# Reading a minibinder interface on an Imm10 family immunity protein

A tyrosine, with its broad ring and polar hydroxyl, sits on a strand near a pair of leucines in an Imm10 family immunity protein from Streptomyces. That protein is the target for a minibinder of 70 residues. All structures and outcomes here are computed predictions rather than measurements, and real binding may differ.

Target sequence: MADRSMPYWTIRHVEIREAVPGQTFTVFLLENDGEDARYFDLQRMLAEPGPQEIDLELDSYCIVSESEGVDYGGLAEVTMLPGRLALHFRPEAVEELELPSEEISLGIDPGIDVHELWAGMQRVLTYGNHLKVPAMRFIRPSEGEAAL

Starting binder: MEILETQKKIVRGFRARPANPSSPNKLHEDLAEALEAGEIDVDDIEDLRDYVLDPDLRAELQEFIDLVKQ

Folding the sequences together gives this model.
């Protein structure tokens, strides 16, 4: 049974920090504090990509999921909606991260500061190879539609 | 230098480790698994060591090479 109104899971904890000081910045999205919690760890280097990073295709943000899969530059579109974070993954990322769909909708716990989350995501997801930067849109809560 | 797909995946996994504090020595596990599976040999690991510019990764690769050749 597929209910399109149901999120894939709900973000209940967010960590935004330099996971390795001076080197790596991360936005960590976590379902809960349980042992089987699902997550997306979105990370970027602070340094500009060099030639070797480009050769190895490390010149983008990185996504790690609870499947322990690793993908670089795999988001095509990211939309913040009232109470939801909508993610559109490229086909390669779906396989690498073992996702059920190219379209993933995450609920957002009301206690989460969505503006802080969005700012952190913009900082991570715009890193590196501009061809891999997703389209990013923030839809205001009172408008639920593209009124801007 | 031509990079094997397995070598690339190992480096991509190493670079992701700093954001995952629970896996400090995953590089050595990935190398050992790839070696046991026949996906790479010791020469491939030495070539990777000589190719990478990251001094921390180079040092980790050298440590693994030393262990395997002992």
């Amino acid at each position: 049974m597929a209910d399109r109104s149901m999120p894939y899971w709900t973000i209940r904890h967010v960590e935004i920090r330099e996971a390795v000081p001076g080197q790596t910045f991360t936005v960590f999205l976590l379902e809960n504090d349980g042992e089987d919690a699902r997550y997306f760890d979105l990370q970027r280097m602070l340094a500009e990509p060099g030639p070797q990073e480009i050769d190895l295709e490390l010149d983008s943000y990185c996504i790690v999921s609870e499947s322990e899969g690793v993908d670089y530059g795999g988001l095509a579109e990211v939309t913040m909606l009232p109470g939801r974070l909508a993610l559109h993954f490229r086909p390669e990322a779906v396989e690498e991260l073992e996702l059920p769909s190219e379209e993933i909708s995450l609920g957002i716990d009301p206690g989460i500061d969505v503006h802080e989350l969005w700012a952190g995501m913009q900082r991570v997801l715009t890193y590196g190879n501009h061809l891999k930067v997703p389209a990013m849109r923030f839809i205001r809560p009172s408008e639920g539609e593209a009124a801007l | 230098m031509e990079i094997l797909e397995t070598q690339k995946k190992i480096v991509r996994g190493f670079r992701a480790r700093p954001a995952n504090p629970s896996s400090p020595n995953k590089l050595h596990e990935d190398l050992a698994e790839a070696l046991e599976a026949g996906e790479i040999d010791v020469d491939d690991i030495e070539d990777l060591r000589d190719y990478v510019l990251d001094p921390d990764l180079r040092a980790e690769l050298q440590e693994f090479i030393d262990l395997v050749k002992q």

The tyrosine is target Y72, and the leucines are L56 and L58, in a site rich in acidic residues. The binder's first helix lies across this patch, while its third helix and the following loop meet the target around Q52. Every substitution is in the binder, and each candidate is compared with its parent, the best design so far.

## 1. A19S

Binder A19, in the first helix, only grazes target D41. Serine here is predicted to be neutral, so the parent stays. The new hydroxyl hydrogen-bonds to D41, but that may merely repay the cost of taking both groups away from water.

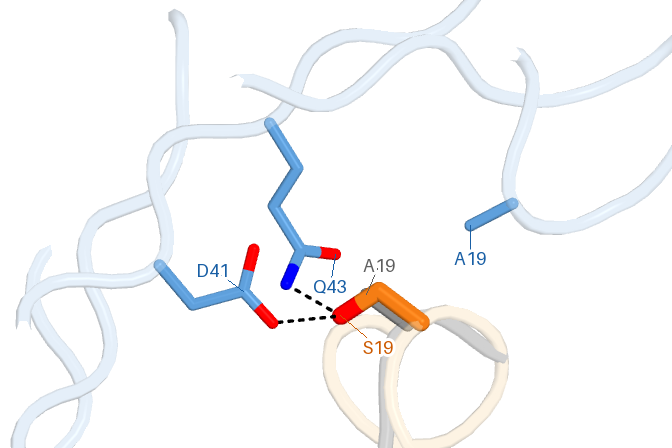
A19S near target A19, D41 and Q43, with the old side chain gray, the new one orange and target residues blue. Only one of the repeated predictions is pictured each time, with dashes for its possible hydrogen bonds; some don't hold up in repeat predictions, and the text doesn't count them.

## 2. R15I

In the first helix, binder R15 forms a salt bridge with target E53 and rests against L58. The isoleucine candidate underperforms in silico and cannot be placed reliably on the target. A side chain that branches next to the backbone may suit this helical position less well than a long, flexible one.

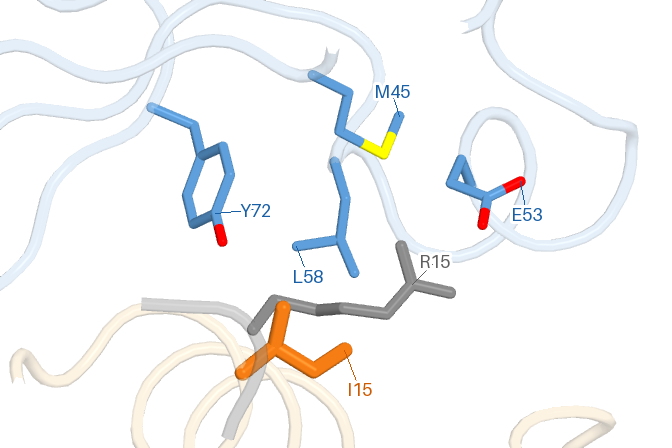
R15I with target M45, E53, L58 and Y72.

## 3. R15K

Lysine replaces the same arginine, which touches target E53 and L58. The predicted effect is neutral, and arginine is retained. Binder K15 lacks the salt bridge and only brushes target L58 and Y72, suggesting that the pairing with E53 is dispensable.

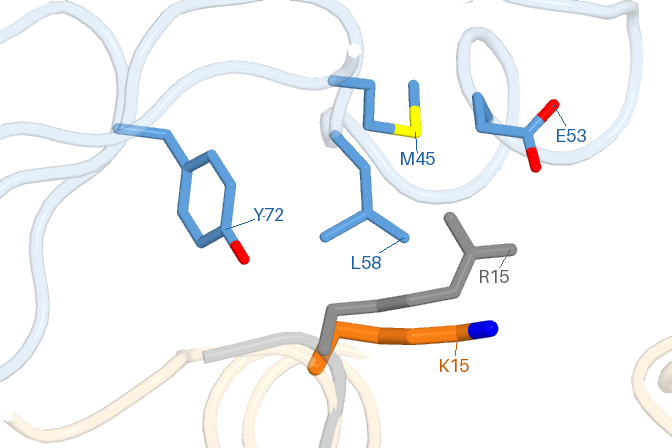
R15K beside target M45, E53, L58 and Y72.

## 4. A19K

Binder A19, in faint contact with target D41, becomes lysine. This candidate performs about like its parent in silico and is not kept. The lysine finds no lasting partner: a positive charge near an acidic surface does not guarantee a salt bridge.

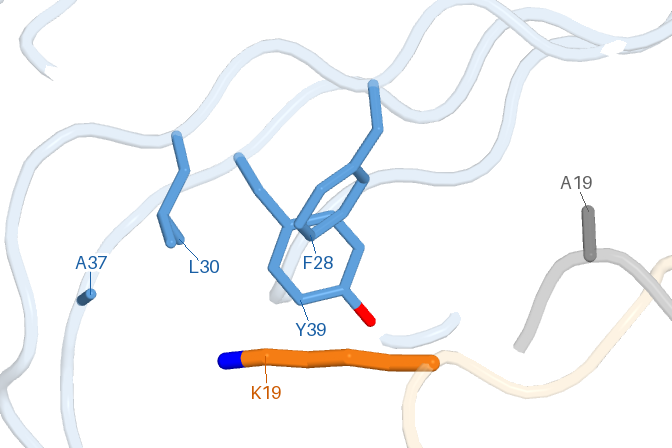
A19K, with the old binder laid onto the new pose, near target F28, L30, A37 and Y39.

## 5. R12H

Binder R12 reaches from the first helix to lie against target L58 and Y72, making a backbone hydrogen bond with the latter. Histidine is predicted to be strongly deleterious. No dependable arrangement of the complex emerges, perhaps because the short, rigid ring cannot match arginine's reach.

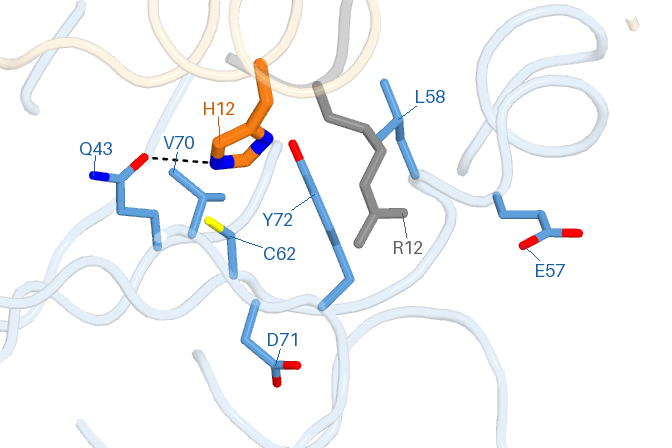
R12H among target residues including L58, V70 and Y72.

## 6. L53Q

Binder L53, in the loop after the third helix, touches target Q52 and shares a backbone hydrogen bond with it. Glutamine makes no appreciable difference to the prediction, and leucine stays. Both interactions persist, so they probably depend little on a hydrophobic side chain.

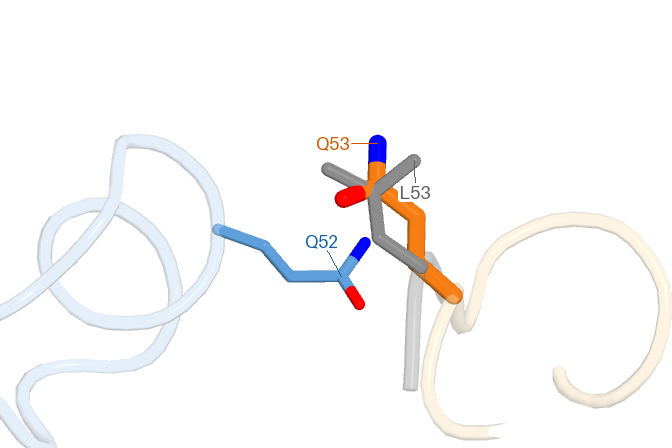
L53Q beside target Q52.

## 7. R12L

Leucine takes the place of binder R12, the arginine lying on target L58 and Y72. The candidate underperforms badly in silico, and its position on the target is uncertain. Hydrophobic character alone appears insufficient here; length or a polar tip may also matter.

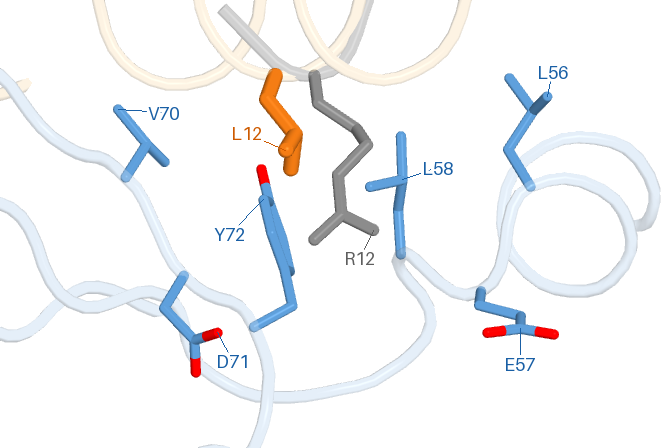
R12L with target L56, E57, L58 and Y72.

## 8. I3W, V52Q and L53N

These substitutions all fall in binder loops. I3 lightly touches target L56, V52 grazes target Q52, and L53 meets Q52 through packing and a backbone hydrogen bond. Together they are predicted to be deleterious. The modelled complex is too uncertain to show why, and neither the bulky tryptophan nor the polar pair can be singled out.

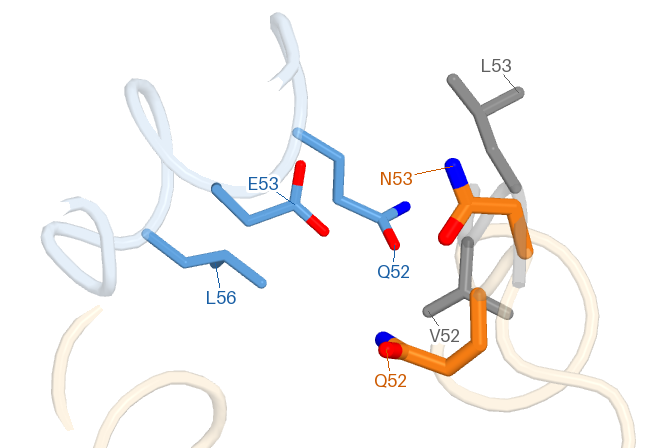
L53N and V52Q near target Q52, E53 and L56.

## 9. R12Q, R15M and S23H

Binder R12 contacts target L58 and Y72, R15 contacts target E53 and L58, and the loop residue S23 has no steady partner. The candidate replacing all three outperforms its parent in silico and becomes the new parent.

Binder Q12 still lies against target L58 and Y72, but now hydrogen-bonds to the backbone of L56. Binder M15 keeps the L58 contact without the salt bridge, while H23 makes no consistent contact in this model. A flexible amide and an unbranched hydrophobic chain plausibly suit the leucine patch, though the gain cannot be assigned to any one substitution.

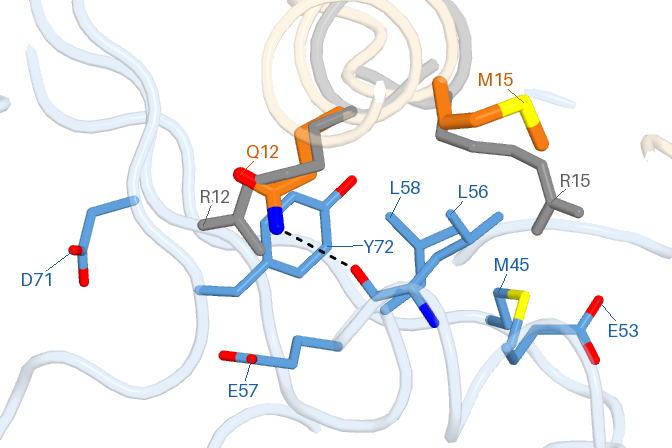
R12Q and R15M with target E53, L56, L58 and Y72.

## 10. Q12Y

Tyrosine replaces binder Q12, which bonds to the backbone of target L56 and touches L58 and Y72. The substitution is predicted to be deleterious. Tyrosine keeps all those interactions, so the contacts do not explain the loss. As with histidine, a rigid ring may fit less comfortably than a flexible chain.

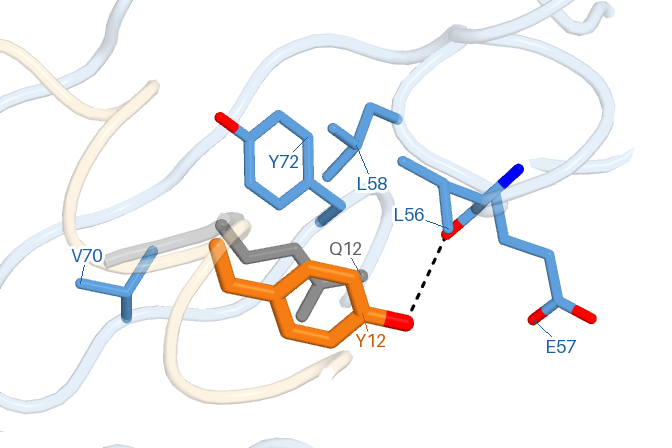
Q12Y among target L56, L58, V70 and Y72.

## 11. V11Y, A16F and K26R

In the binder's first helix, V11 skims target L56 and L58, and A16 sits against target V70. Binder K26, in a loop, forms a salt bridge with target E68. The combination underperforms by a wide margin in silico, leaving no trustworthy docking geometry. Large rings on the contact face could crowd the helix away from the target, although the effects are not separated.

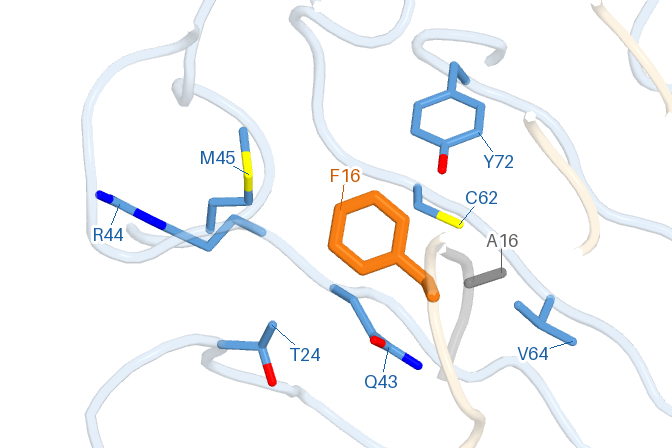
A16F near target T24, Q43, M45, V64 and Y72.

## 12. R17V

Binder R17, late in the first helix, makes a backbone hydrogen bond with target Q43. Valine is predicted to be beneficial and is carried forward. It preserves that bond and settles against target V20 and T24, whose small side chains may suit a compact, nonpolar neighbor. Elsewhere, binder A19 gains contact with target Y39, and binder E5 comes close to the like-charged target E57.

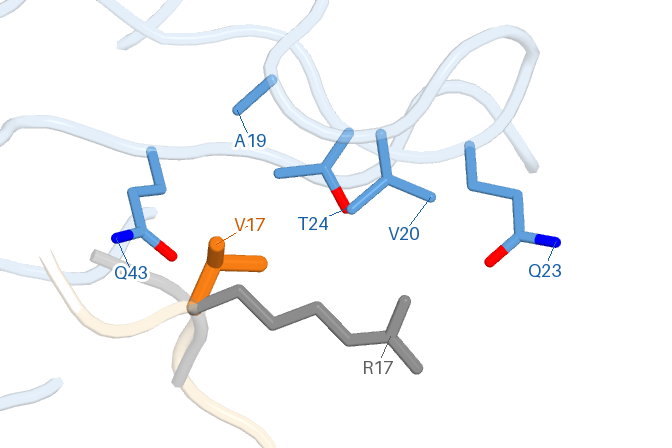
R17V with target V20, T24 and Q43.

## 13. V17Y

Binder V17, packed against target V20 and T24 and backbone-bonded to Q43, becomes tyrosine. In silico, this candidate underperforms the parent. The tyrosine trades those contacts for a hydrogen bond to the backbone of target E68, and binder A16 takes over the Q43 bond. Binder I3 and A19 lose their packing against target D55 and Y39, respectively, suggesting that the ring shifts how the binder sits.

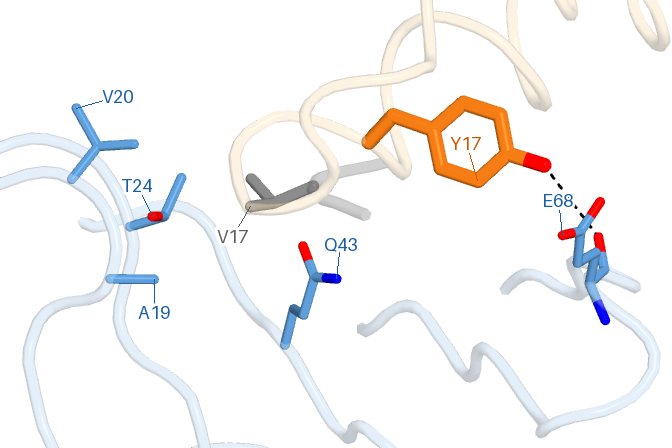
V17Y near target V20, T24, Q43 and E68.

## 14. E5L

Binder E5, early in the first helix, lies near another negative charge, target E57. Replacing it with leucine is predicted to be deleterious. The apparent repulsion disappears and leucine makes no stable target contact, so the interface offers no explanation. Glutamate may help the binder itself, since negative charge often stabilizes the start of a helix.

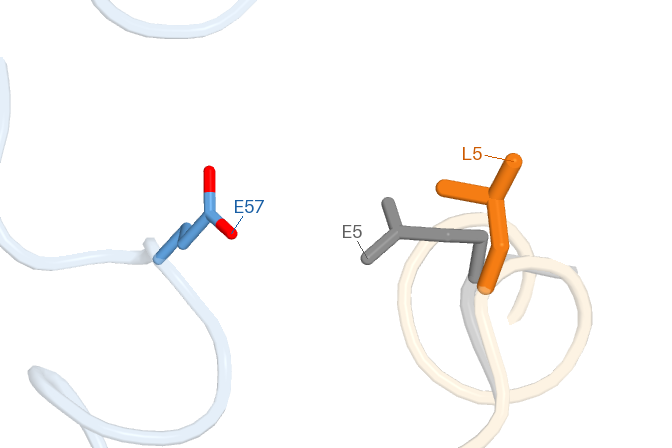
E5L beside target E57.

## 15. I3Y, V11M and V17Y

Binder I3 rests on target D55 and L56, and V11 brushes target L56 and L58. Binder V17 contacts target V20, T24 and Q43. Enlarging all three is predicted to be strongly deleterious, and the binder has no reliable placement. V17Y already underperforms alone in silico; the larger loss suggests an added cost from one or both companions.

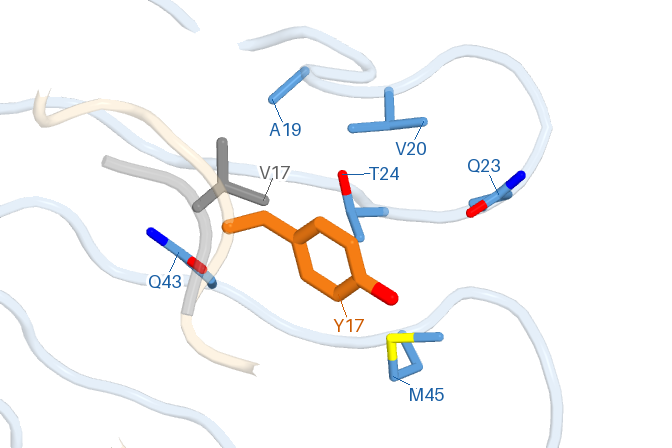
V17Y with target V20, T24, Q43 and M45.

## 16. A19N

Binder A19, which now leans on target Y39, becomes asparagine. The candidate underperforms in silico. Yet the new side chain touches target F28, Y39 and D41 and hydrogen-bonds to D41, so extra contacts need not improve a design. Burying the amide may cost more than it returns. Serine and lysine, both predicted neutral, belong to a different parent and are not direct comparisons.

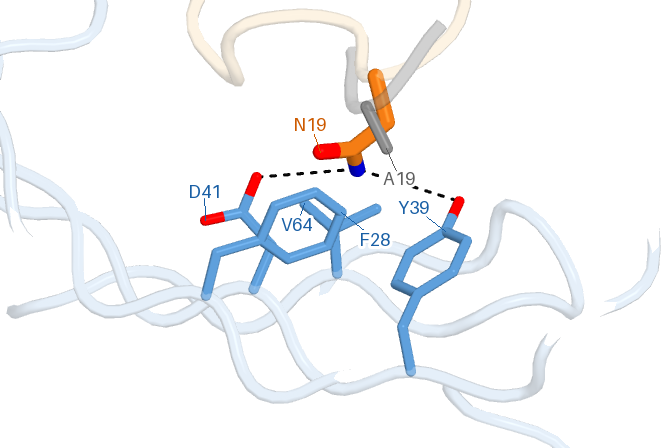
A19N among target F28, Y39, D41 and V64.

## 17. P18K

Binder P18, near the end of the first helix, has no persistent target contact. With lysine there, the candidate outperforms its parent in silico and replaces it.

The lysine only grazes target V20, but its neighbors rearrange. Binder A16 gains a backbone hydrogen bond with target Q43, and binder A19 gains one with target T24, along with packing. Binder E5 moves away from target E57, while binder I3 and V17 lose their packing against target D55 and V20, respectively. Proline restricts the backbone and lacks an amide hydrogen, so its removal may let this turn fit the target's strands better.

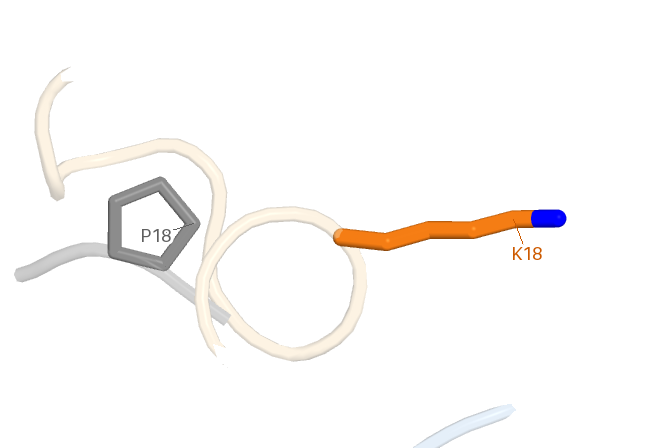
P18K, with the old binder laid onto the new pose and no target residue close enough to draw.

## 18. K9R

Binder K9, in the first helix, forms a salt bridge with target E96. Arginine is predicted to be neutral, so lysine remains. The arginine makes only glancing contact with E96, which suggests that a precise pairing matters little here.

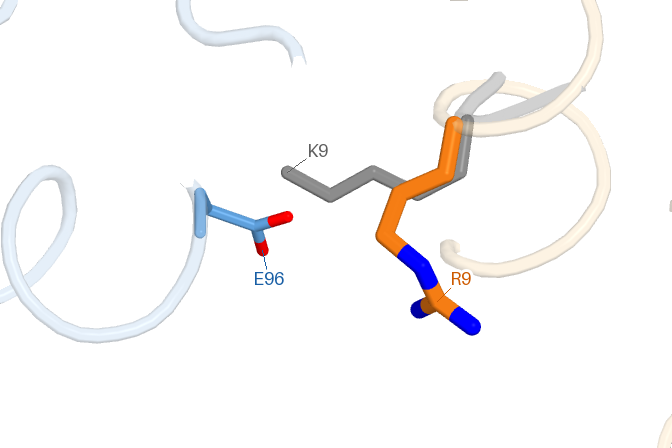
K9R beside target E96.

## 19. K8H, H23V and Y51L

Binder K8, in the first helix, lies along target L56 and E57, forming a salt bridge with the latter. In this parent, binder H23 nestles among target F28, Y39, D41 and V64, hydrogen-bonding to Y39 and D41. Binder Y51, in the third helix, touches target Q52 and L56, with a hydrogen bond to D55 and a backbone bond to Q52. Substituting all three is predicted to be strongly deleterious.

Binder H8 keeps its packing but loses the salt bridge, and it bonds to the backbone of target L56 as binder Q12 ceases to. Binder V23 touches only target V64, and L51 retains only the backbone bond to target Q52. Losses across the interface probably add up, though their individual shares are unknown.

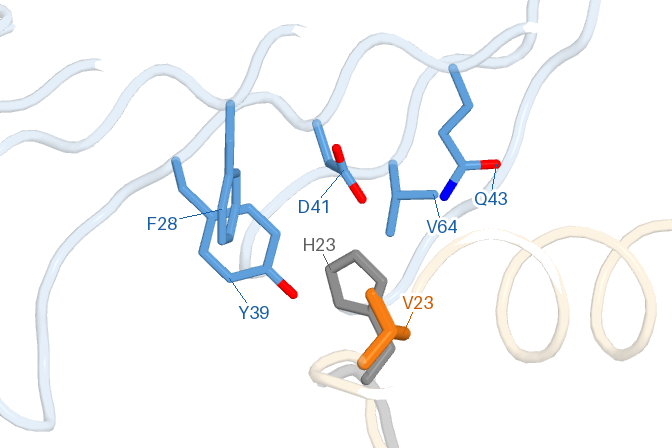
H23V with target F28, Y39, D41, Q43 and V64.

## The best design and what the target favors

Candidate 17 ranks highest and far outperforms the starting binder in silico. It carries R12Q, R15M, R17V, P18K and S23H, and its interface is predicted with confidence.

Final binder: MEILETQKKIVQGFMAVKANPSHPNKLHEDLAEALEAGEIDVDDIEDLRDYVLDPDLRAELQEFIDLVKQ

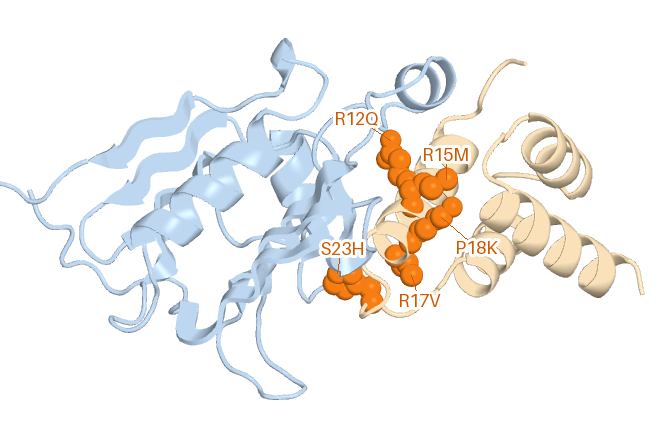
The final complex, with the target pale blue, the binder pale orange and side chains that differ from the start as orange spheres.

The predictions favor a first helix lying closely over target L56, L58, V70 and Y72. Binder position 12 appears to need a flexible chain with a polar tip, such as glutamine or arginine; histidine, leucine and tyrosine fare worse. Position 15 accepts long, flexible side chains, charged or not, while isoleucine is disfavored. Alanine fits at binder position 16, against target V70.

At the end of that helix, the predictions favor valine over arginine or tyrosine at 17, and lysine over proline at 18. Neither is a main contact in the final model, so they may help by positioning binder A16 and A19 for backbone bonds to target Q43 and T24. Nothing tried at 19 improves on alanine.

Around this core, the favored design puts rings capable of hydrogen bonding at binder H23, facing target Y39 and D41, and at binder Y51, facing target Q52, D55 and L56. Binder K8, K9 and K26 pair with target E57, E96 and E68, respectively. Apart from K9, these residues are varied only in combinations, so their individual importance is less certain. Overall, the predictions argue against adding bulky rings along the first helix, stripping out these polar contacts together, or judging a substitution by a new hydrogen bond alone.